# Designing a minibinder against the toxin YoeB

The target was the toxin YoeB from Nitrospirota.

Target sequence: MTEICTTATFDELFLKLPKKIQAKTEEKTRLFRENHFNPILRTEKLHPRGHDVWSFRVDVHYRIVFKFTGKDTVEFRFVGHYNQIYDYNIFRE

Starting binder: GEEEEERRLRKRLFEATKTLFAALLANAIAAGNEEFARSFREELEEDEQLDSISLGEAEVLLRALREQAETSPRLRRAYESFREAYEALQ

Folding the sequences together gives this model.
Amino acid sequence: MTEICTTATFDELFLKLPKKIQAKTEEKTRLFRENHFNPILRTEKLHPRGHDVWSFRVDVHYRIVFKFTGKDTVEFRFVGHYNQIYDYNIFRE
Amino acid sequence: GEEEEERRLRKRLFEATKTLFAALLANAIAAGNEEFARSFREELEEDEQLDSISLGEAEVLLRALREQAETSPRLRRAYESFREAYEALQ
């Protein structure tokens, strides 16, 4: 199982989501914890690839961006509309 | 032109993705994995409005499903067709 921690930025963004999207995020996070490469999540590595920063889909418009911090540990850094991903410092080491 | 060809190849990749997901669902049903099958079907119905797959997403699916594709002929065929569609875009 994948161990998840979140950043303050992620927590703030999550609380601003519509309630329906918050619920969907919790459902997709459950699937992610069991298998972060579950096909329905459409997980992909973001560019530049050297930062080991990835995203998966909450729904057609919403994404979670995460970084691997260990073998099966991740840090969630962003949740929101895909057009806003790069407005945040998601590649910070 | 080249733009029309790329659009055609990306559509082919997305159609192969749908076939691959159908084969995954069928494989789960045949294996008696009812909880996965129900959950997966529900997610596919909710995501029906998605109209594309990125090359980054496809690359991950190829790696993640390579071993599982060996578990049934239907899943293997769908996987191979998906791989061919992805490779046509490289």
């Amino acid at each position: 199982m994948t161990e998840i921690c979140t950043t303050a930025t992620f927590d703030e963004l999550f609380l601003k989501l519509p309630k329906k999207i918050q619920a969907k995020t919790e459902e997709k996070t459950r699937l992610f914890r069991e298998n972060h490469f579950n096909p329905i999540l459409r997980t992909e590595k973001l560019h530049p690839r050297g930062h080991d920063v990835w995203s998966f889909r909450v729904d057609v418009h919403y994404r979670i961006v995460f970084k691997f911090t260990g073998k099966d540990t991740v840090e969630f850094r962003f949740v929101g509309h895909y057009n806003q991903i790069y407005d945040y410092n998601i590649f910070r080491e | 032109g080249e733009e029309e060809e790329e659009r055609r190849l990306r559509k082919r990749l997305f159609e192969a993705t749908k076939t691959l997901f159908a084969a995954l669902l069928a494989n789960a049903i045949a294996a008696g994995n009812e909880e996965f099958a129900r959950s997966f079907r529900e997610e596919l119905e909710e995501d029906e409005q998605l109209d594309s797959i990125s090359l980054g997403e496809a690359e991950v699916l190829l790696r993640a499903l390579r071993e599982q594709a060996e578990t049934s002929p239907r899943l293997r065929r769908a996987y191979e067709s998906f791989r061919e569609a992805y490779e046509a875009l490289q």

All structures and binding effects described here were computed, and none has been tested by experiment.

## The helical face and the neighboring loop

The first step, L24D+E43F+E46Y+E57Q, brought a large predicted loss against the starting design, which remained the template. The variant could not be placed reliably on the target. In the template, binder Leu24 lay against target Pro39, while binder Glu43, Glu46 and Glu57 formed salt bridges with target Lys28, Lys24 and Arg57, respectively. Removing those charges while making a nonpolar contact acidic was plausibly too much at once.

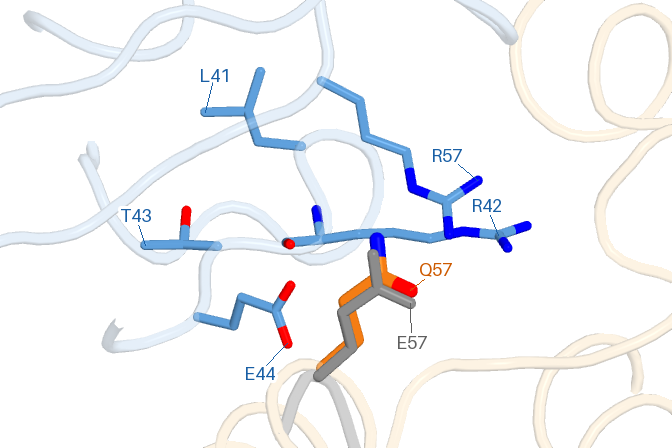
E57Q is laid onto the earlier pose near target Arg42, Glu44 and Arg57, with the old side chain gray, the new one orange and target residues blue. The close-ups each come from a single predicted structure, whose polar contacts are dashed; the text goes by what most predictions agree on, which may be fewer bonds.

G56S was predicted to weaken binding. Gly56, in the binder's third helix, only grazed target Thr43 and Glu44, whereas serine hydrogen-bonded to the backbone of target Lys45. The new bond evidently did not pay for itself, perhaps because this spot had little room for a side chain.

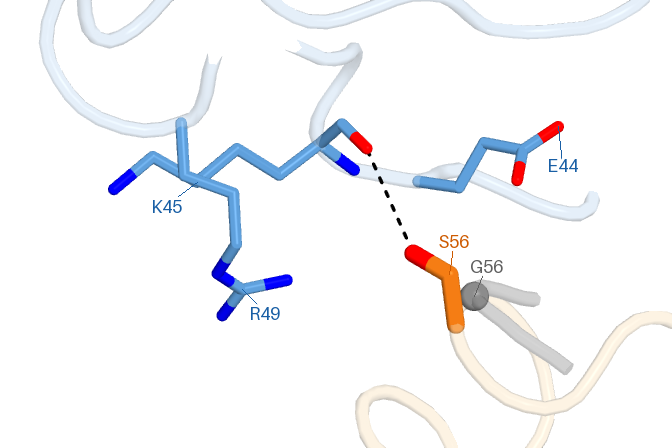
G56S is shown with target Glu44, Lys45 and Arg49.

L61N also came out behind in the prediction. Leucine in the third helix had rested on target Pro39, and asparagine hardly reached it. Binder Ala64 moved against target Phe37, but the bridge from binder Glu57 to target Arg57 disappeared. A polar amide was probably a poor partner for the proline ring.

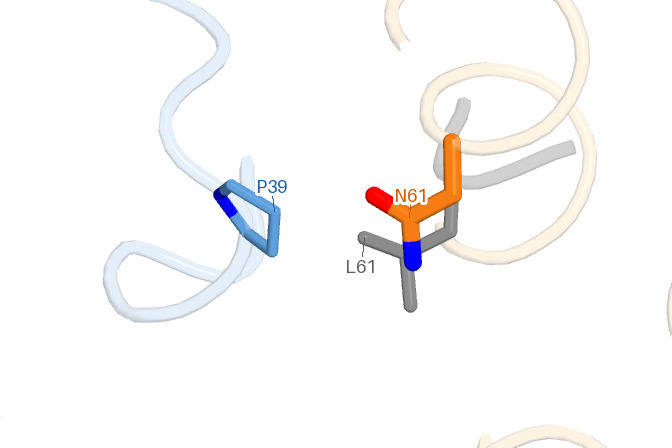
L61N is shown beside target Pro39.

L50Y+L65M was expected to reduce affinity. In the binder's loop, tyrosine kept leucine's contacts with target Arg57 and Val60, added Arg42 and Asp59, and hydrogen-bonded to the backbone of Asp59 and Val60. Binder Met65 met target Pro39 much as leucine had. These richer contacts did not explain the loss.

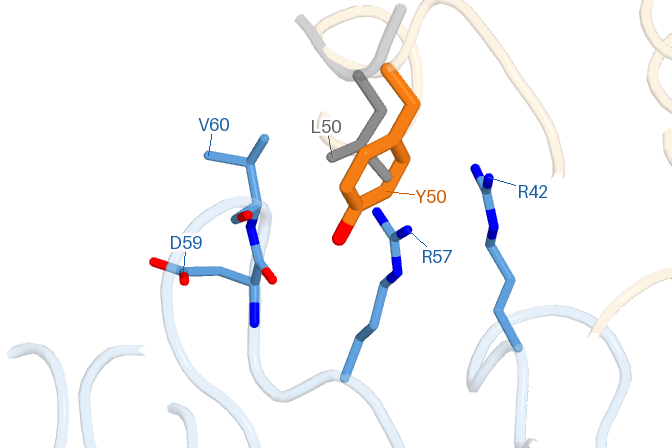
L50Y is shown among target Arg42, Arg57, Asp59 and Val60.

## Around target Phe37, Pro39 and Ile40

L24E+F36Y+L44E+A64R fell far behind in the prediction, and its binding mode was uncertain. Binder Leu24 and Leu44 had covered target Pro39 and Ile40, while binder Phe36 and Ala64 had brushed target Asn38 and Phe37. Putting charges against this greasy patch was a likely cause, although no replacement could be blamed individually.

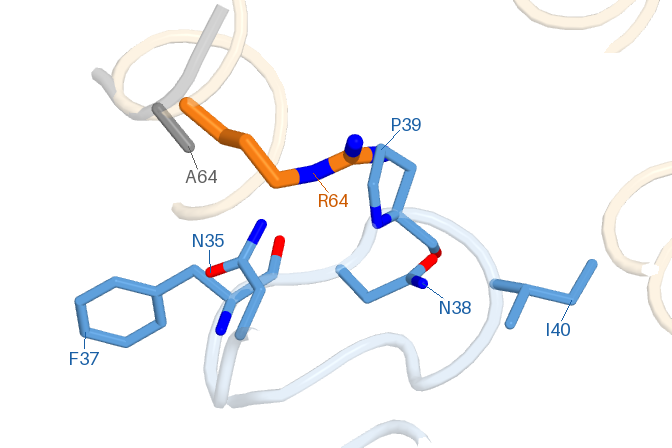
A64R is laid onto the earlier pose near target Phe37, Asn38 and Pro39.

L61I+A64S gave a predicted gain and became the template. Isoleucine preserved the nonpolar contact with target Pro39, and serine sat more closely against target Phe37 than alanine had. Binder Phe21 now reached target Ile40 and Arg42, and binder Glu43 paired with that arginine. Meanwhile, binder Glu46 lost its bridge to target Lys24, and binder Ser52 its backbone hydrogen bond to Arg42. The pair may have seated the helix better, but their contributions could not be separated.

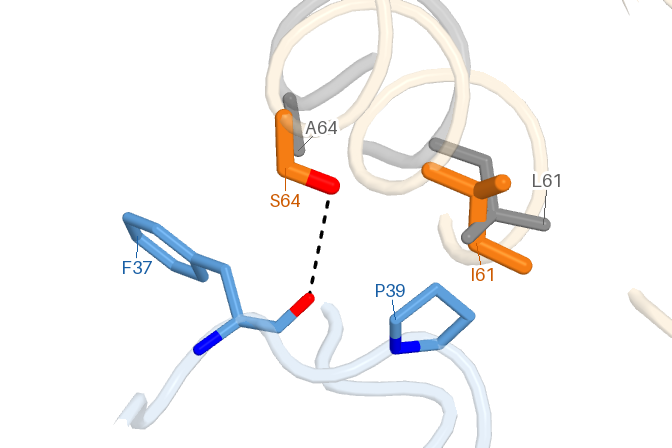
L61I+A64S is shown with target Phe37 and Pro39.

Q49M+S54F+S64R+L65I was predicted to weaken binding severely, and yielded no trustworthy model of the complex. The replacements removed the side chains that hydrogen-bonded from binder Gln49 to the backbone of target Val60 and from binder Ser54 to target Glu44. They also put a long arginine by target Phe37 and reshaped the contact with target Pro39. Any of these could have contributed.

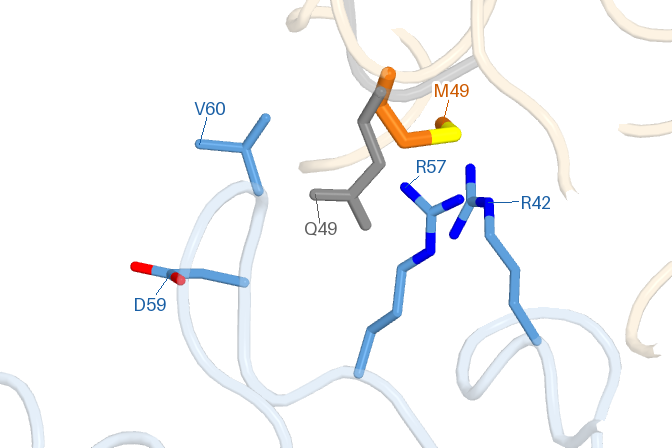
Q49M is laid onto the earlier pose near target Arg57, Asp59 and Val60.

S39L was expected to enhance affinity and was carried forward. Serine in the binder's second helix had scarcely reached target Leu31 and Ile40, but leucine nestled against both. Burying this nonpolar surface probably accounted for the gain, which came even though binder Glu35 drew near the like-charged target Glu27.

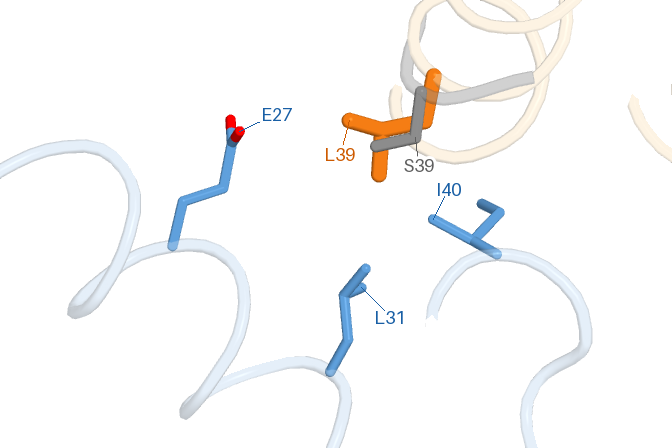
S39L is shown with target Glu27, Leu31 and Ile40.

V60N produced a large predicted loss. Valine in the binder's third helix had fitted against target Phe37 and Thr43. Asparagine kept both contacts and added a hydrogen bond to the Thr43 backbone. Stripping water from an amide beside an aromatic ring may have cost more than that bond returned.

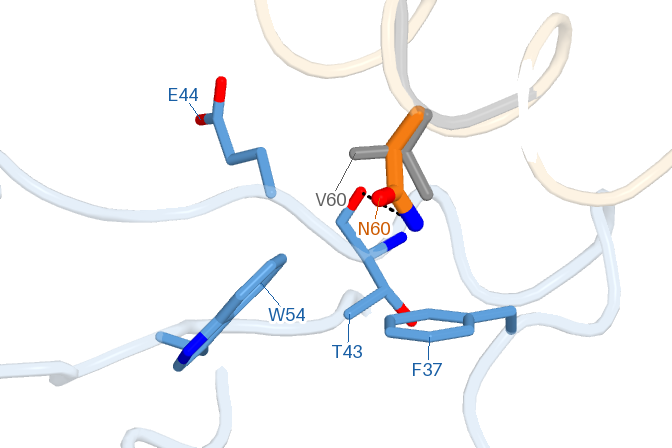
V60N is shown with target Phe37, Thr43, Glu44 and Trp54.

F21T+L50W+G56K+S64E came out behind in the prediction. The binder shifted, and its residue 21 exchanged target Pro39 and Arg42 for Ile40. Binder Trp50 spread across all of these, where leucine had only skimmed Arg42. Binder Lys56 paired with target Glu44, and binder Glu64 stayed against target Phe37. However, binder Leu39 left target Leu31 for Arg30, and binder Glu42 lost its bridge to target Lys24, suggesting that the new contacts came at the expense of the existing fit.

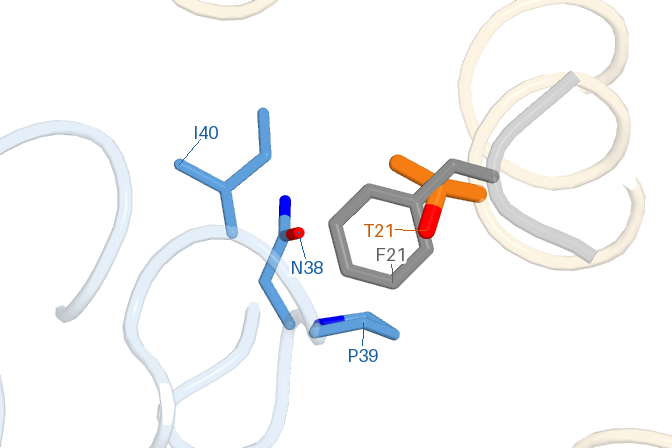
F21T is shown near target Asn38, Pro39 and Ile40, with the old binder laid onto the new pose.

F40Y left predicted affinity essentially unchanged and was not adopted. Either ring, projecting from the binder's second helix, lay against target Ile40, so the hydroxyl appeared to be tolerated without adding anything.

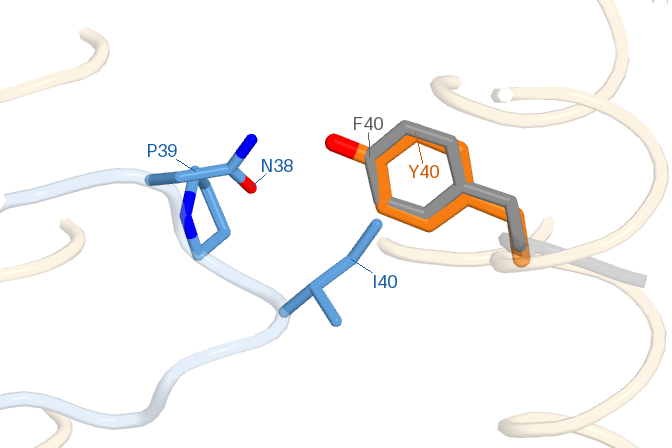
F40Y is shown with target Asn38, Pro39 and Ile40.

## The charged surface around target Arg42

E43S+E48G+S54N+S64A was expected to reduce affinity. Binder Ser43 still met target Ile40 but gave up the bridge to target Arg42, and binder Gly48 lost glutamate's contact with target Val60. Binder Asn54 kept the hydrogen bond to target Glu44, while binder Ala64 retreated from target Phe37. New bridges from binder Glu46 and Asp47 to target Lys24 and Arg42, respectively, apparently did not offset the trimmed side chains.

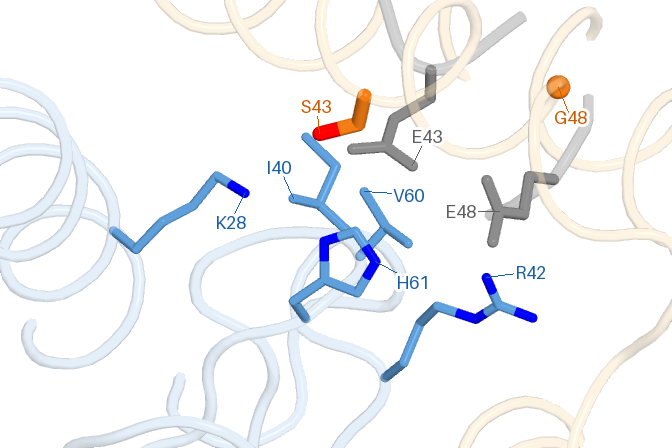
E43S+E48G is shown with target Lys28, Ile40, Arg42 and Val60.

G56S, tried on the current template, was again a predicted loss. This time serine leaned against target Glu44 without the earlier hydrogen bond. The result supported the idea that glycine suited this close approach to the target.

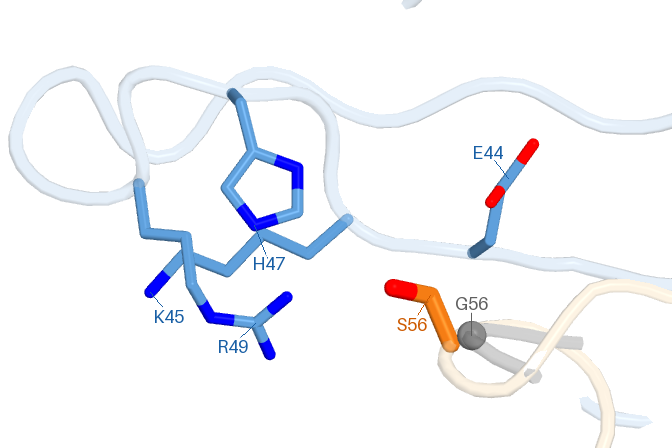
G56S is shown with target Glu44, Lys45, His47 and Arg49.

F40Y+E43V+D47M+L50E was predicted to strengthen binding and became the template. Binder Tyr40 and Val43 both lay against target Ile40, now joined by binder Phe36. Valine surrendered the bridge to target Arg42, but binder Glu50 paired with both Arg42 and Arg57, where leucine had made only glancing contact, and binder Glu57 also engaged Arg42. Binder Met47 merely brushed that arginine, replacing an aspartate with no stable contact. Some contacts lapsed, including binder Leu24 with target Pro39. The interface seemed better sorted, with nonpolar groups facing isoleucine and acids facing arginines. F40Y had been neutral alone, but the other replacements were not isolated.

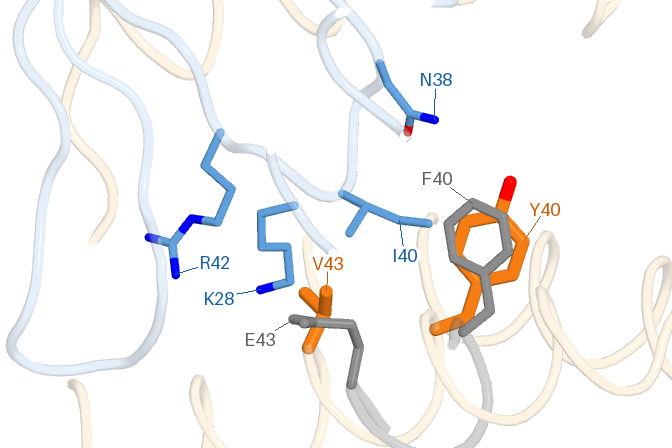
E43V and F40Y are shown with target Lys28, Asn38, Ile40 and Arg42.

F21L+E50W came out far behind in the prediction. Binder Leu21 largely lost phenylalanine's hold on target Pro39, and binder Trp50 lay along target Arg42 without the bridges to Arg42 and Arg57. Binder Phe36 and Leu39 also left target Ile40, and binder Glu59 parted from target Arg49. Both the smaller side chain and the missing charge could have loosened the fit.

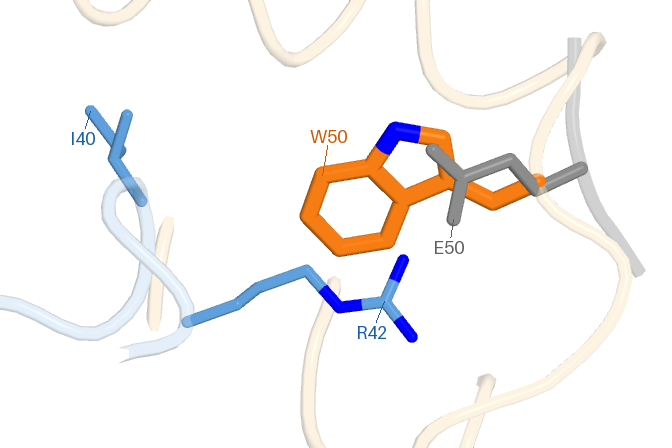
E50W is shown near target Ile40 and Arg42, with the old binder laid onto the new pose.

## The edge by target Lys24 and Glu27

R38K made no appreciable difference to predicted binding, so the template kept arginine. That residue, in the binder's second helix, had bridged to target Glu27, whereas lysine sat near the like-charged target Lys24. Binder Phe36 lost target Leu31 as binder Ile61 regained target Pro39. The bridge therefore seemed dispensable.

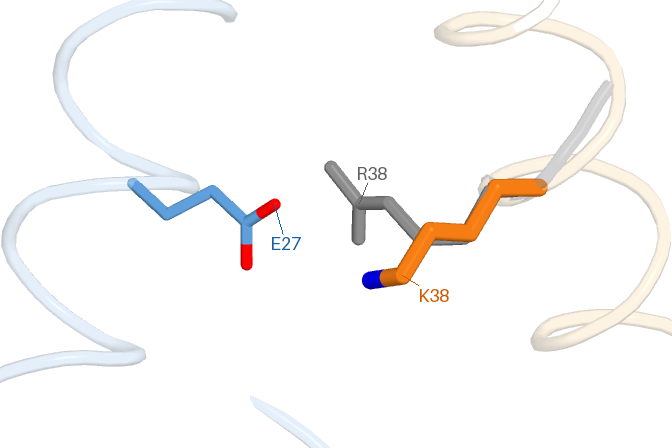
R38K is shown with target Glu27.

## The interface as a whole

The best design carried S39L+F40Y+E43V+D47M+L50E+L61I+A64S. It came out far ahead of the starting binder in the prediction, with a confidently modeled interface.

Final binder: GEEEEERRLRKRLFEATKTLFAALLANAIAAGNEEFARLYREVLEEMEQEDSISLGEAEVILRSLREQAETSPRLRRAYESFREAYEALQ

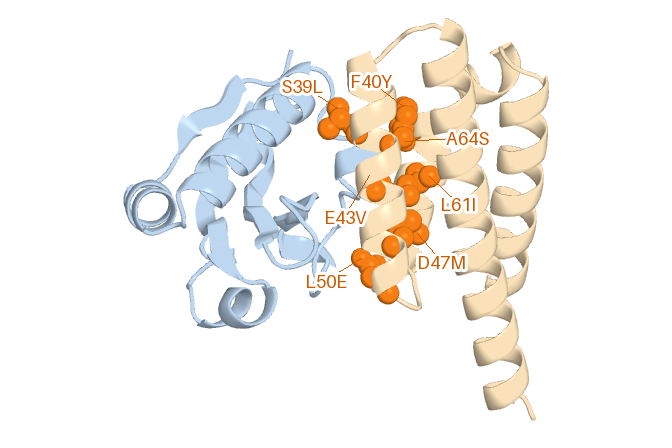
The final complex is shown with the target pale blue, the binder pale orange and the side chains that differ from the start as orange spheres.

The predictions favored nonpolar cover for target Leu31, Phe37, Pro39 and Ile40. Binder Phe36, Leu39, Tyr40 and Val43 surrounded Ile40, binder Phe21 and Leu65 met Pro39, and binder Val60 and the small Ser64 met Phe37. Single replacements argued most clearly for hydrophobic side chains at binder positions 39, 60 and 61 and for glycine at 56, while position 40 accepted phenylalanine or tyrosine.

Beside this patch, the favored design set binder Glu50 and Glu57 against target Arg42 and Arg57, Glu59 against target Arg49, and Ser54 in a hydrogen bond with target Glu44. The predictions disfavored amides at binder positions 60 and 61. Less conclusively, since these came in combinations, they disfavored charges on the nonpolar patch, a smaller residue at 21 and bulky aromatics at 50. An extra hydrogen bond was not enough to improve predicted affinity where the side chain otherwise seemed ill-suited to its surroundings.